Student: The target is a Fis family transcriptional regulator from Gammaproteobacteria: MKKTDKKHEKAIITALTKVCDQAMETFEGFQWLTHQVDFNDISRSIKVTCVFETRAQVSHFIGSPTGGEKRKEMSRLIQSELKPLGIQLQDSFKQIKFDSEEACLEEHQGKWNHRLGNL

The starting antibody Fv, numbered sequentially along each chain, is: VH: QVQLVQSGAEVKKPGSSVKVSCKASGGTFVVRLYSWVRQAPGQGLEYLGWIYPLEGETKYNEKFKGRVTITADKSTSTAYMELSSLRSEDTAVYYCARQRYKDYPISSQYIYWGQGTMVTVSS VL: DVVMTQSPLSLPVTLGQPASISCRSSQSLLNSYGNTELYWFQQRPGQSPRRLIYKASNRFSGVPDRFSGSGSGTDFTLKISRVEAEDVGVYYCMQLLQFPPTFGQGTKLEIK

This is the structural model for those sequences.
């Protein structure tokens, strides 16, 4: 990893940690989030996966008639913390994903590295 | 929100054992680290160890190795700490704490504390 | 074990005035991701510790902005810009880089 990539990674981790803190206070069932990035094109490649406790919580968050509002609020939160770093998501709908611990436990035995895969 | 509710105060004699419970609610129990920390009266904080319930993995502060056992019951979402061969200097408030998933690259070390359990060791 | 040293151990402060608490580690707390594994907690009288600052300089959600953390390497500072009555208690730094996690001795903040 290049020296500049390590600096960018640190900045991304710091920004997304703030998002994680705010999301814990704002969204019922939210647990943690993670990112994957290709440093050759950060803005186009960055993917943020937001993890909730249960499948039902994810479904309610994104699939109900009001789920579009909560999804947009999370997206605004993520983008507001990434913007000062010069990172503008190209397609936030594709770059921000929602998942659950329950699904990972049932489908991947709790192993997030297997479930998330590579970019 | 995360809540950690601990068992009630205990009075024990030297040489006996104590087992403190910590029931977790909010969040998926098996994928978090559950830690134990104690505080003797008028003193600072001291870390005892942790358990990762999904795999049953534990780690103990060497100072307490051989006397402390940390376990978890997945079905009740409860972590336990047992301290054996009690001495008067083990008198302390014992706290459980929940930490984030041990292996996540972005892991805010959110430490949620239980209310504490007073353990008094007296002859 | 990583030794954590706080100063001062007792800190009387006039209401509305700033307070500053120092914490020094026996080795660097920089992790492999470039973050510093240094945390601050507040323990009000009769209560369990509560979280204030993570990774040296980041406020936990719900912590007033009068609290700030700074430092890197081995030297860290917690500052309260304007002390309020509710800030009375003991403040601990903690390292989470190496097992076992270790705490400073605590700094007791009191109102003069």
């Amino acid at each position: 990893m290049k020296k500049t990539d390590k600096k960018h990674e640190k900045a991304i981790i710091t920004a997304l940690t703030k998002v994680c803190d705010q999301a814990m206070e704002t969204f019922e069932g939210f647990q943690w989030l993670t990112h994957q990035v290709d440093f050759n094109d950060i803005s186009r490649s960055i993917k943020v996966t937001c993890v909730f406790e249960t499948r039902a919580q994810v479904s309610h968050f994104i699939g109900s008639p009001t789920g579009g509002e909560k999804r947009k609020e999370m997206s605004r939160l993520i983008q507001s913390e990434l913007k000062p770093l010069g990172i503008q998501l190209q397609d936030s709908f594709k770059q921000i994903k929602f998942d659950s611990e329950e699904a990972c436990l049932e489908e991947h035995q709790g192993k997030w590295n297997h479930r998330l895969g590579n970019l | 929100q995360v809540q950690l509710v601990q068992s009630g105060a205990e009075v024990k004699k030297p040489g006996s054992s104590v087992k403190v419970s910590c029931k977790a609610s909010g969040g998926t129990f098996v994928v978090r680290l559950y830690s134990w920390v104690r505080q003797a009266p008028g003193q600072g904080l001291e870390y005892l160890g942790w358990i990762y319930p999904l795999e049953g993995e534990t780690k103990y502060n060497e100072k307490f190795k051989g006397r402390v056992t940390i376990t978890a019951d997945k079905s009740t979402s409860t972590a336990y700490m047992e301290l054996s061969s009690l001495r008067s200097e083990d008198t302390a408030v014992y706290y459980c704490a929940r930490q984030r998933y041990k292996d996540y690259p972005i892991s805010s070390q959110y430490i949620y504390w239980g209310q504490g359990t007073m353990v008094t060791v007296s002859s | 074990d990583v030794v954590m040293t706080q100063s001062p151990l007792s800190l009387p402060v006039t209401l509305g005035q700033p307070a500053s608490i120092s914490c020094r580690s026996s080795q660097s707390l920089l992790n492999s991701y470039g973050n510093t594994e240094l945390y601050w907690f507040q323990q009000r009288p009769g209560q369990s510790p509560r979280r204030l600052i993570y990774k040296a300089s980041n406020r936990f959600s719900g912590v007033p902005d009068r609290f700030s953390g700074s430092g890197s390497g081995t030297d860290f500072t917690l500052k309260i810009s304007r002390v309020e009555a509710e800030d009375v208690g003991v403040y601990y730094c903690m390292q989470l880089l190496q097992f076992p996690p270790t705490f400073g001795q605590g700094t007791k903040l009191e109102i003069k």

Tutor: Every structure and binding outcome here is a computed prediction, not a laboratory measurement.

Student: Would heavy P105G with heavy S108R be a gain or a loss for binding?

Tutor: A predicted gain, so this variant becomes the running best. In CDR-H3, heavy Ser108 only grazes a target helix, whereas Arg108 lies against target Met24 and forms a salt bridge with Glu25. Heavy Gly105, like the proline, makes little contact but may free the loop's backbone. The antibody also shifts, and heavy Arg32 trades its salt bridge from target Glu101 to Glu53. Neither mutation can take the credit alone.

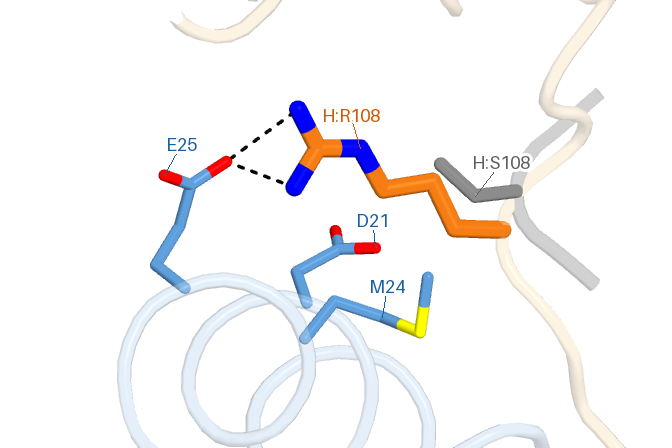
Heavy S108R near target Asp21, Met24 and Glu25, with the old binder laid onto the new pose, the old side chain gray, the new one orange and target residues blue. Throughout, dashed lines are the polar contacts of just the one model drawn; some don't hold up in repeat predictions, and the text doesn't count them.

Student: Does heavy G105F retain, exceed or fall short of the binding of the running best?

Tutor: It is predicted to fall short. Where glycine makes only slight contact, heavy Phe105 settles against target Trp32 and Trp112, but heavy Tyr104 loses its contact with them. The new ring seems merely to displace its neighbor, perhaps at a cost in loop flexibility.

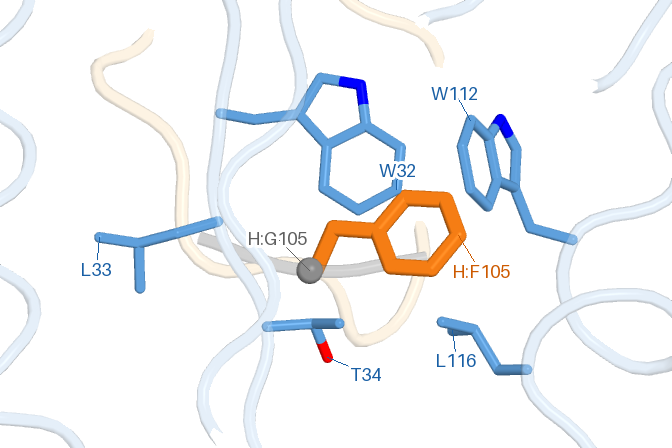
Heavy G105F with target Trp32, Leu33, Thr34 and Trp112.

Student: I need a binder at least as good as the running best. Does light S61Y clear that bar?

Tutor: No, its modelled binding is weaker. Light Ser61 in CDR-L2 just brushes target Glu25. The tyrosine rests on target Asp21, Gln22 and Glu25, and its backbone hydrogen bonds to Asp21. These added contacts don't explain the loss.

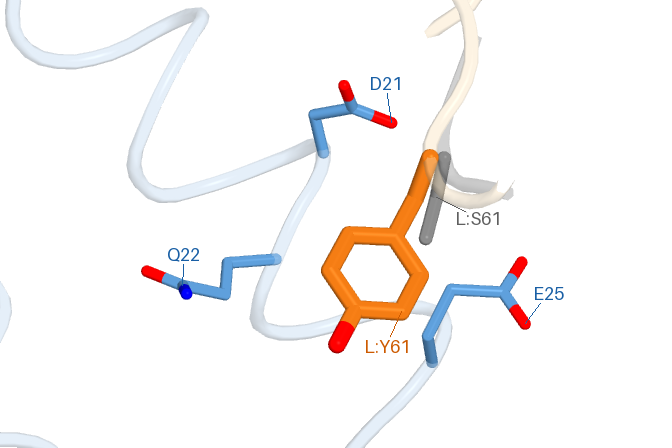
Light S61Y beside target Asp21, Gln22 and Glu25, with the old binder laid onto the new pose.

Student: Does heavy G27L damage binding?

Tutor: It does; predicted binding suffers. Heavy Gly27 in CDR-H1 hardly reaches target Glu53, while leucine hydrogen bonds to it through the backbone and leans on target Thr54. However, heavy Thr28 loses its backbone hydrogen bond to Glu53, heavy Arg32 loses its salt bridge, and heavy Leu54 leaves target Gly110. Making room for a side chain appears to unsettle the neighbors.

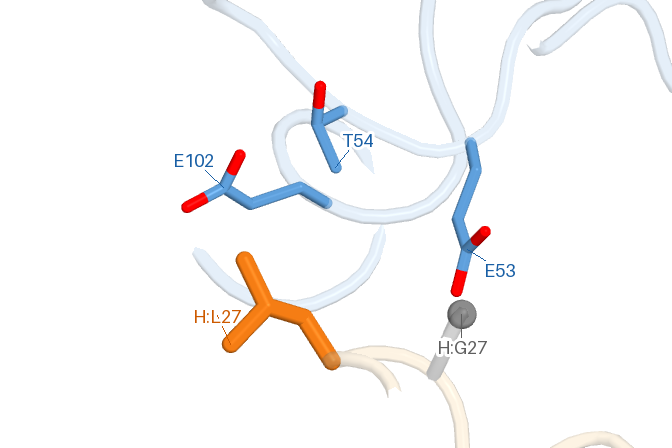
Heavy G27L near target Glu53, Thr54 and Glu102, with the old binder laid onto the new pose.

Student: Is the variant with heavy R100K and Y104V a poorer binder than the running best?

Tutor: No, it is predicted to be equivalent, and the running best stays. In CDR-H3, heavy Arg100's packing against target Trp32 gives way to a lysine hydrogen bond with target Gln31. Heavy Val104 still meets Trp32 but lacks the tyrosine's contact with target Trp112 and its backbone bond to Thr34. The mutations could each be harmless, or could offset each other.

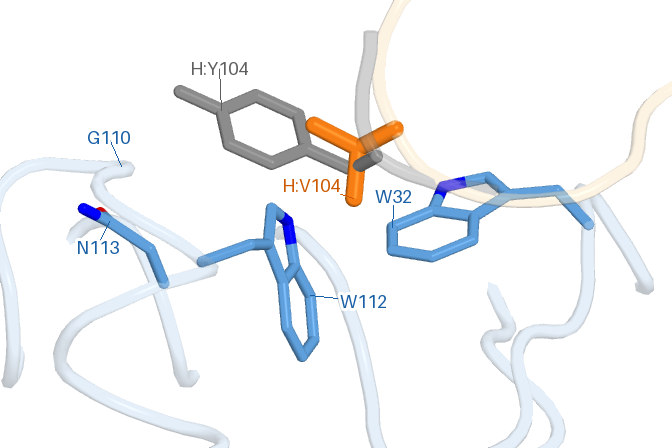
Heavy Y104V with target Trp32, Gly110, Trp112 and Asn113.

Student: Would light N35H with light Y54R be a gain or a loss?

Tutor: A computed loss. Light Asn35 in CDR-L1 skims target Thr17, and light Tyr54 in the framework skims target Asp21. Arginine near an aspartate sounds attractive, but the variant cannot be placed reliably on the target, so the cause is unclear.

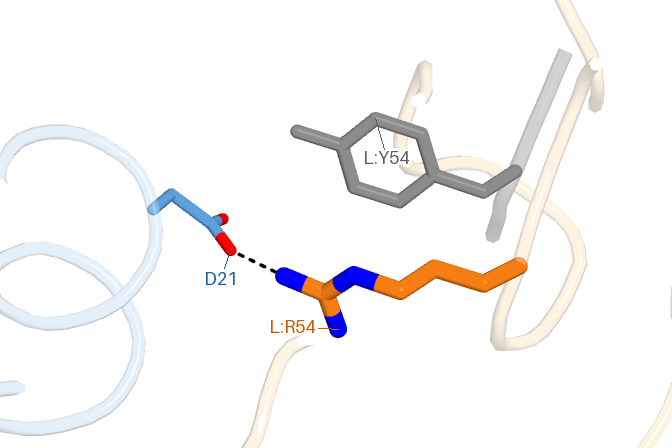
Light Y54R beside target Asp21.

Student: Does heavy T28N with heavy R108Y retain, exceed or fall short of the running best's binding?

Tutor: It falls far short in the prediction. Heavy Thr28 in CDR-H1 hydrogen bonds to target Glu53, and heavy Arg108 pairs with target Glu25. Tyrosine cannot supply that positive charge, which may contribute, but the variant's pose is uncertain and either mutation could be responsible.

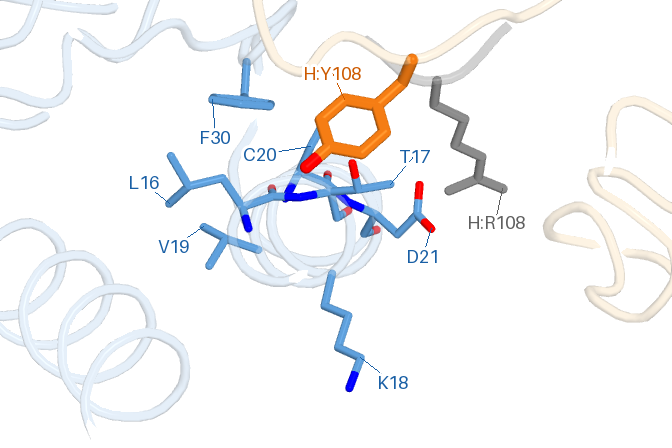
Heavy R108Y near target Thr17, Cys20 and Asp21, with the variant laid onto the earlier design's pose.

Student: Is heavy R100V at least as good as the running best?

Tutor: No, it is expected to bind less well. Heavy Arg100 lies against target Trp32, and a short, branched valine may lack the reach to replace it. That remains a guess, since the new contacts are unresolved.

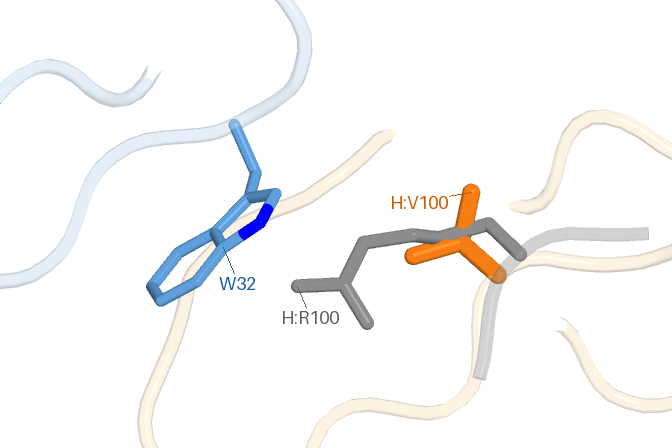
Heavy R100V beside target Trp32.

Student: Do heavy R100Y and R108H together damage binding?

Tutor: They do; modelled binding drops. Heavy Tyr100 keeps the arginine's contact with target Trp32, adds Glu101 and hydrogen bonds to both, but heavy Tyr104 loses Trp32. Heavy His108 touches target Cys20 and hydrogen bonds to Asp21, giving up Met24 and the Glu25 salt bridge. The new bonds apparently don't repay those losses.

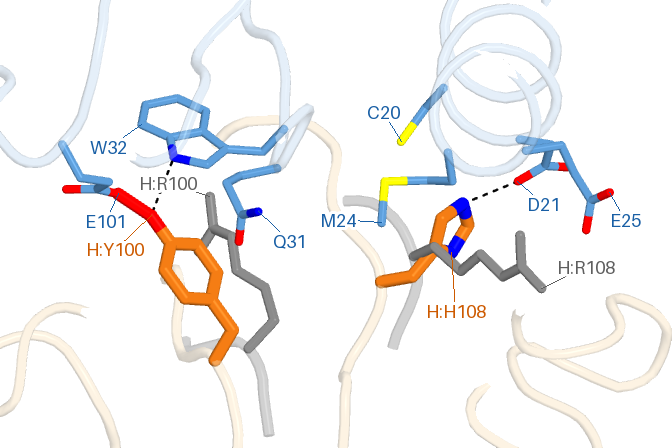
Heavy R100Y and R108H among target Cys20, Asp21, Met24, Glu25, Trp32 and Glu101.

Student: Is the heavy G27Y variant a poorer binder than the running best?

Tutor: Yes, it is predicted to be poorer. Unlike glycine, tyrosine reaches target Thr54 and Glu102, hydrogen bonding to Glu102 and, through its backbone, to Glu53. As with leucine, though, heavy Arg32 loses its salt bridge and heavy Leu54 leaves target Gly110. Light Tyr33 also comes off target Ile13. Bulk here seems to cost contacts elsewhere.

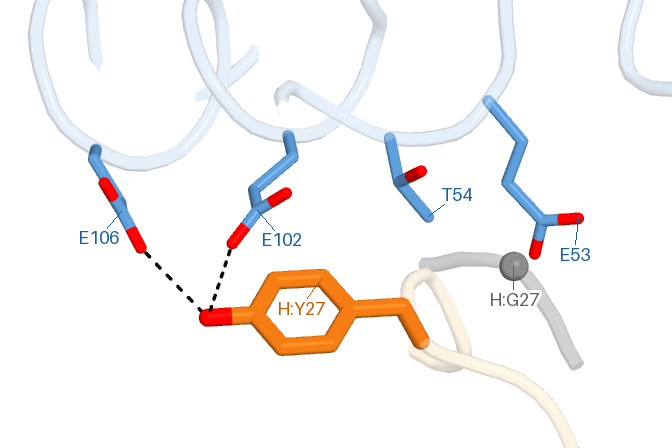
Heavy G27Y near target Glu53, Thr54 and Glu102, with the old binder laid onto the new pose.

Student: Would heavy T28R with heavy R100W be a gain or a loss?

Tutor: A large predicted loss. The mutations replace heavy Thr28, which bonds to target Glu53, and heavy Arg100, which meets target Trp32. No dependable pose emerges. Both new side chains are larger and may fit badly, even though arginine's charge should suit the nearby target glutamates.

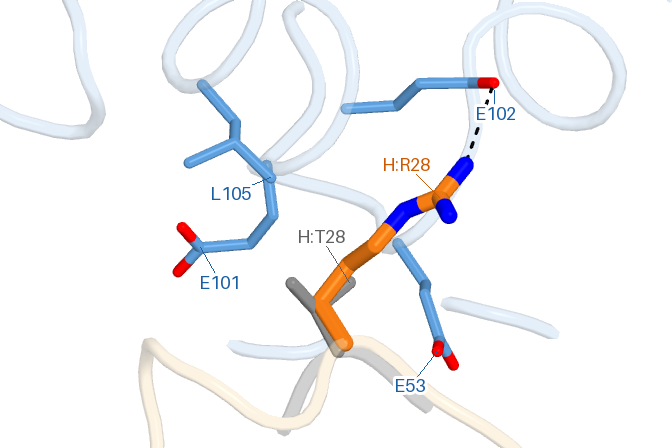
Heavy T28R with target Glu53, Glu101, Glu102 and Leu105.

Student: Does heavy D103K retain, exceed or fall short of the running best's binding?

Tutor: It is predicted to exceed it, and is carried forward. Neither aspartate nor lysine at this CDR-H3 position touches the target consistently. Elsewhere, heavy Val31 gains contact with target Leu105, while heavy Tyr104 loses its backbone bond to target Thr34. The charge reversal may suit a site rich in acidic residues, but direct contacts don't explain the gain.

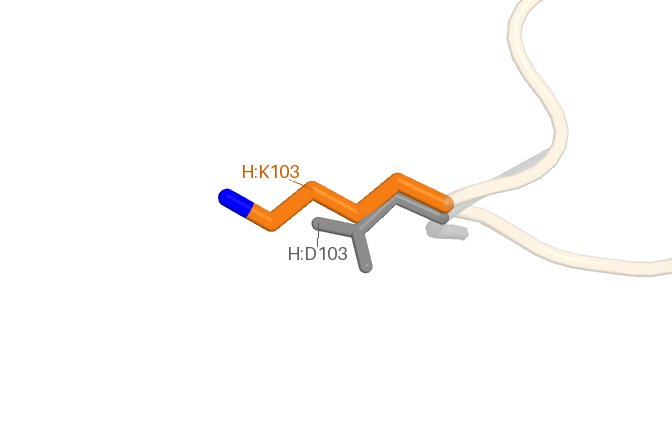
Heavy D103K, with no target residue close enough to be drawn.

Student: I need to at least match this new running best. Does heavy Y104K with light S61H clear that bar?

Tutor: Yes, it matches it in predicted binding, though it is not kept. Heavy Tyr104 lies against target Trp32 and Trp112, whereas lysine finds no lasting partner. Light His61, like serine, only brushes target Glu25, and light Tyr33 loses its backbone bond to target Thr14. The ring at heavy 104 looks dispensable, at least in this pairing.

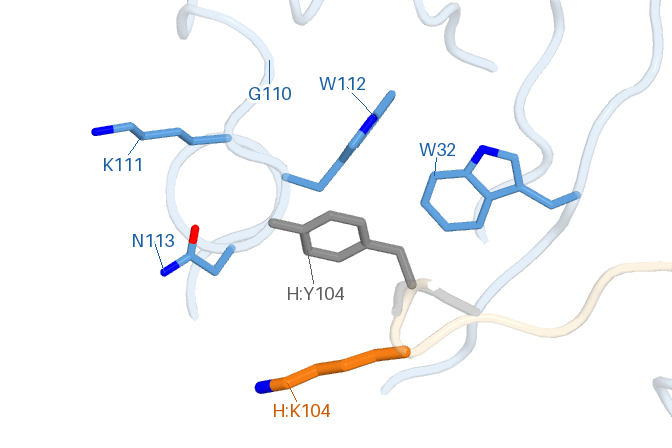
Heavy Y104K with target Trp32, Lys111, Trp112 and Asn113.

Student: Do heavy T28I and S107A damage binding?

Tutor: They don't; computed binding improves, and both join the running best. Heavy Ile28 gives up threonine's side-chain hydrogen bond to target Glu53 but keeps the backbone bond and the contact with target Leu105. It also fits against target Glu53, Glu101 and Glu102, whose carbon stems can accommodate a nonpolar neighbor. In CDR-H3, heavy Ala107 touches target Trp32 more faintly than serine does. The broader packing is a plausible cause, but neither mutation is tested alone.

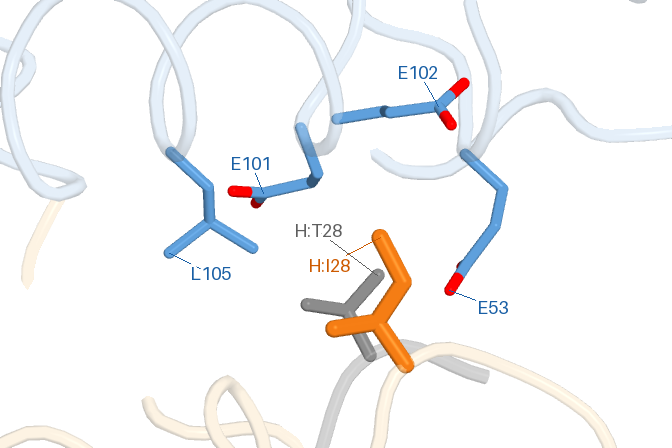
Heavy T28I with target Glu53, Glu101, Glu102 and Leu105.

Student: Is the variant with heavy I106G and R108G a poorer binder than the running best?

Tutor: Yes, far poorer by prediction. Heavy Ile106 in CDR-H3 nestles among target Ile13, Leu16, Thr17, Cys20 and Leu33, a largely nonpolar patch between helix and strand, and bonds backbone to backbone with Leu33. Heavy Arg108 holds target Met24 and Glu25. Neither glycine keeps a stable contact, the antibody shifts, and heavy Tyr104 leaves target Trp32. The loop seems to lose its anchors.

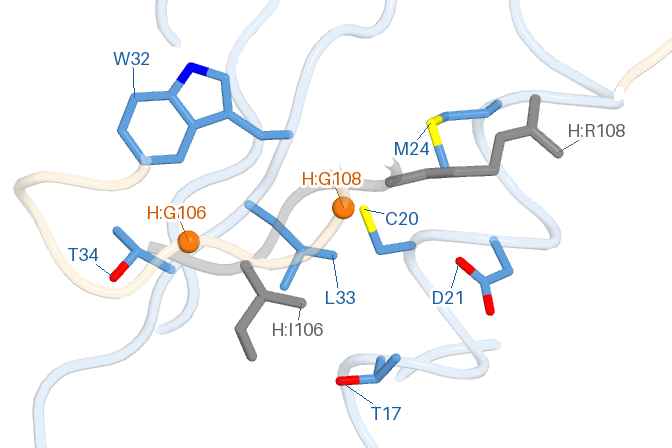
Heavy I106G and R108G with target Thr17, Cys20, Met24, Trp32 and Leu33.

Student: Would heavy Y104G with heavy I106G be a gain or a loss?

Tutor: A large modelled loss. The glycines abandon target Trp32, Trp112 and the nonpolar patch. In the shifted pose, heavy Arg100 reaches target Met24 and heavy Lys102 reaches Trp32, but heavy Arg108 loses Met24 and its salt bridge. Both double-glycine variants remove heavy Ile106, which points to its importance without isolating it.

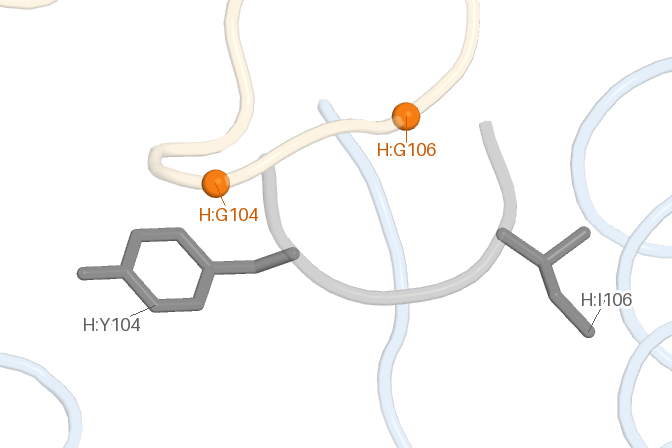
Heavy Y104G and I106G, with the old binder laid onto the new pose and no target residue close enough to be drawn.

Student: Does heavy R100K with heavy Y110T retain, exceed or fall short of the running best's binding?

Tutor: It exceeds it in the prediction, and both mutations are kept. By now heavy Arg100 rests on target Gln31, bonding to its side chain and backbone; lysine keeps only the backbone bond. In CDR-H3, heavy Tyr110 has no consistent contact, and threonine just grazes target Met24. These contacts don't explain the gain. R100K also appears in an earlier neutral pair, but with a different partner and background, so the credit stays open.

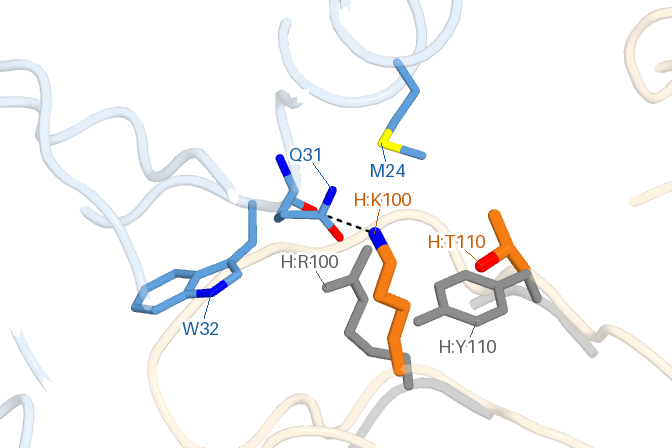
Heavy R100K and Y110T with target Met24, Gln31 and Trp32.

Student: Which design is best overall?

Tutor: That last variant, carrying heavy T28I, R100K, D103K, P105G, S107A, S108R and Y110T. It is predicted to bind far better than the start, with a confidently modelled interface: VH: QVQLVQSGAEVKKPGSSVKVSCKASGGIFVVRLYSWVRQAPGQGLEYLGWIYPLEGETKYNEKFKGRVTITADKSTSTAYMELSSLRSEDTAVYYCARQKYKKYGIARQTIYWGQGTMVTVSS VL: DVVMTQSPLSLPVTLGQPASISCRSSQSLLNSYGNTELYWFQQRPGQSPRRLIYKASNRFSGVPDRFSGSGSGTDFTLKISRVEAEDVGVYYCMQLLQFPPTFGQGTKLEIK

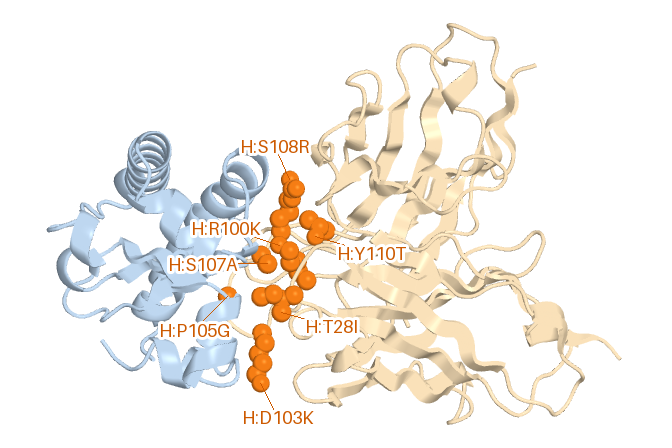
The final complex, with the target pale blue, the binder pale orange and side chains that differ from the start as orange spheres.

Student: What does this target want from a binder?

Tutor: The predictions favor a CDR-H3 with a hydrophobic isoleucine at heavy 106 between the target's helix and strand, and an arginine at heavy 108 spanning target Met24 and Glu25. They favor glycine at heavy 105, a long basic side chain at heavy 100, and lysine over aspartate at heavy 103. Heavy Tyr104 covers target Trp32 and Trp112, though valine and lysine are tolerated in the pairs tried.

In CDR-H1, the favored design sets heavy Ile28 against target Leu105 and the nearby glutamates, with heavy Arg32 bridging to target Glu53. Light Tyr33 meets target Lys10 and Ile13, and light Lys55 pairs with target Asp21.

The predictions argue against bulk at heavy 27 or 105, valine at heavy 100, tyrosine at light 61, and stripping the CDR-H3 anchors to glycine. Pairs placing aromatic rings at heavy 100 or 108 also fare worse. Above all, they discourage adding contacts at the expense of those the neighbors already make.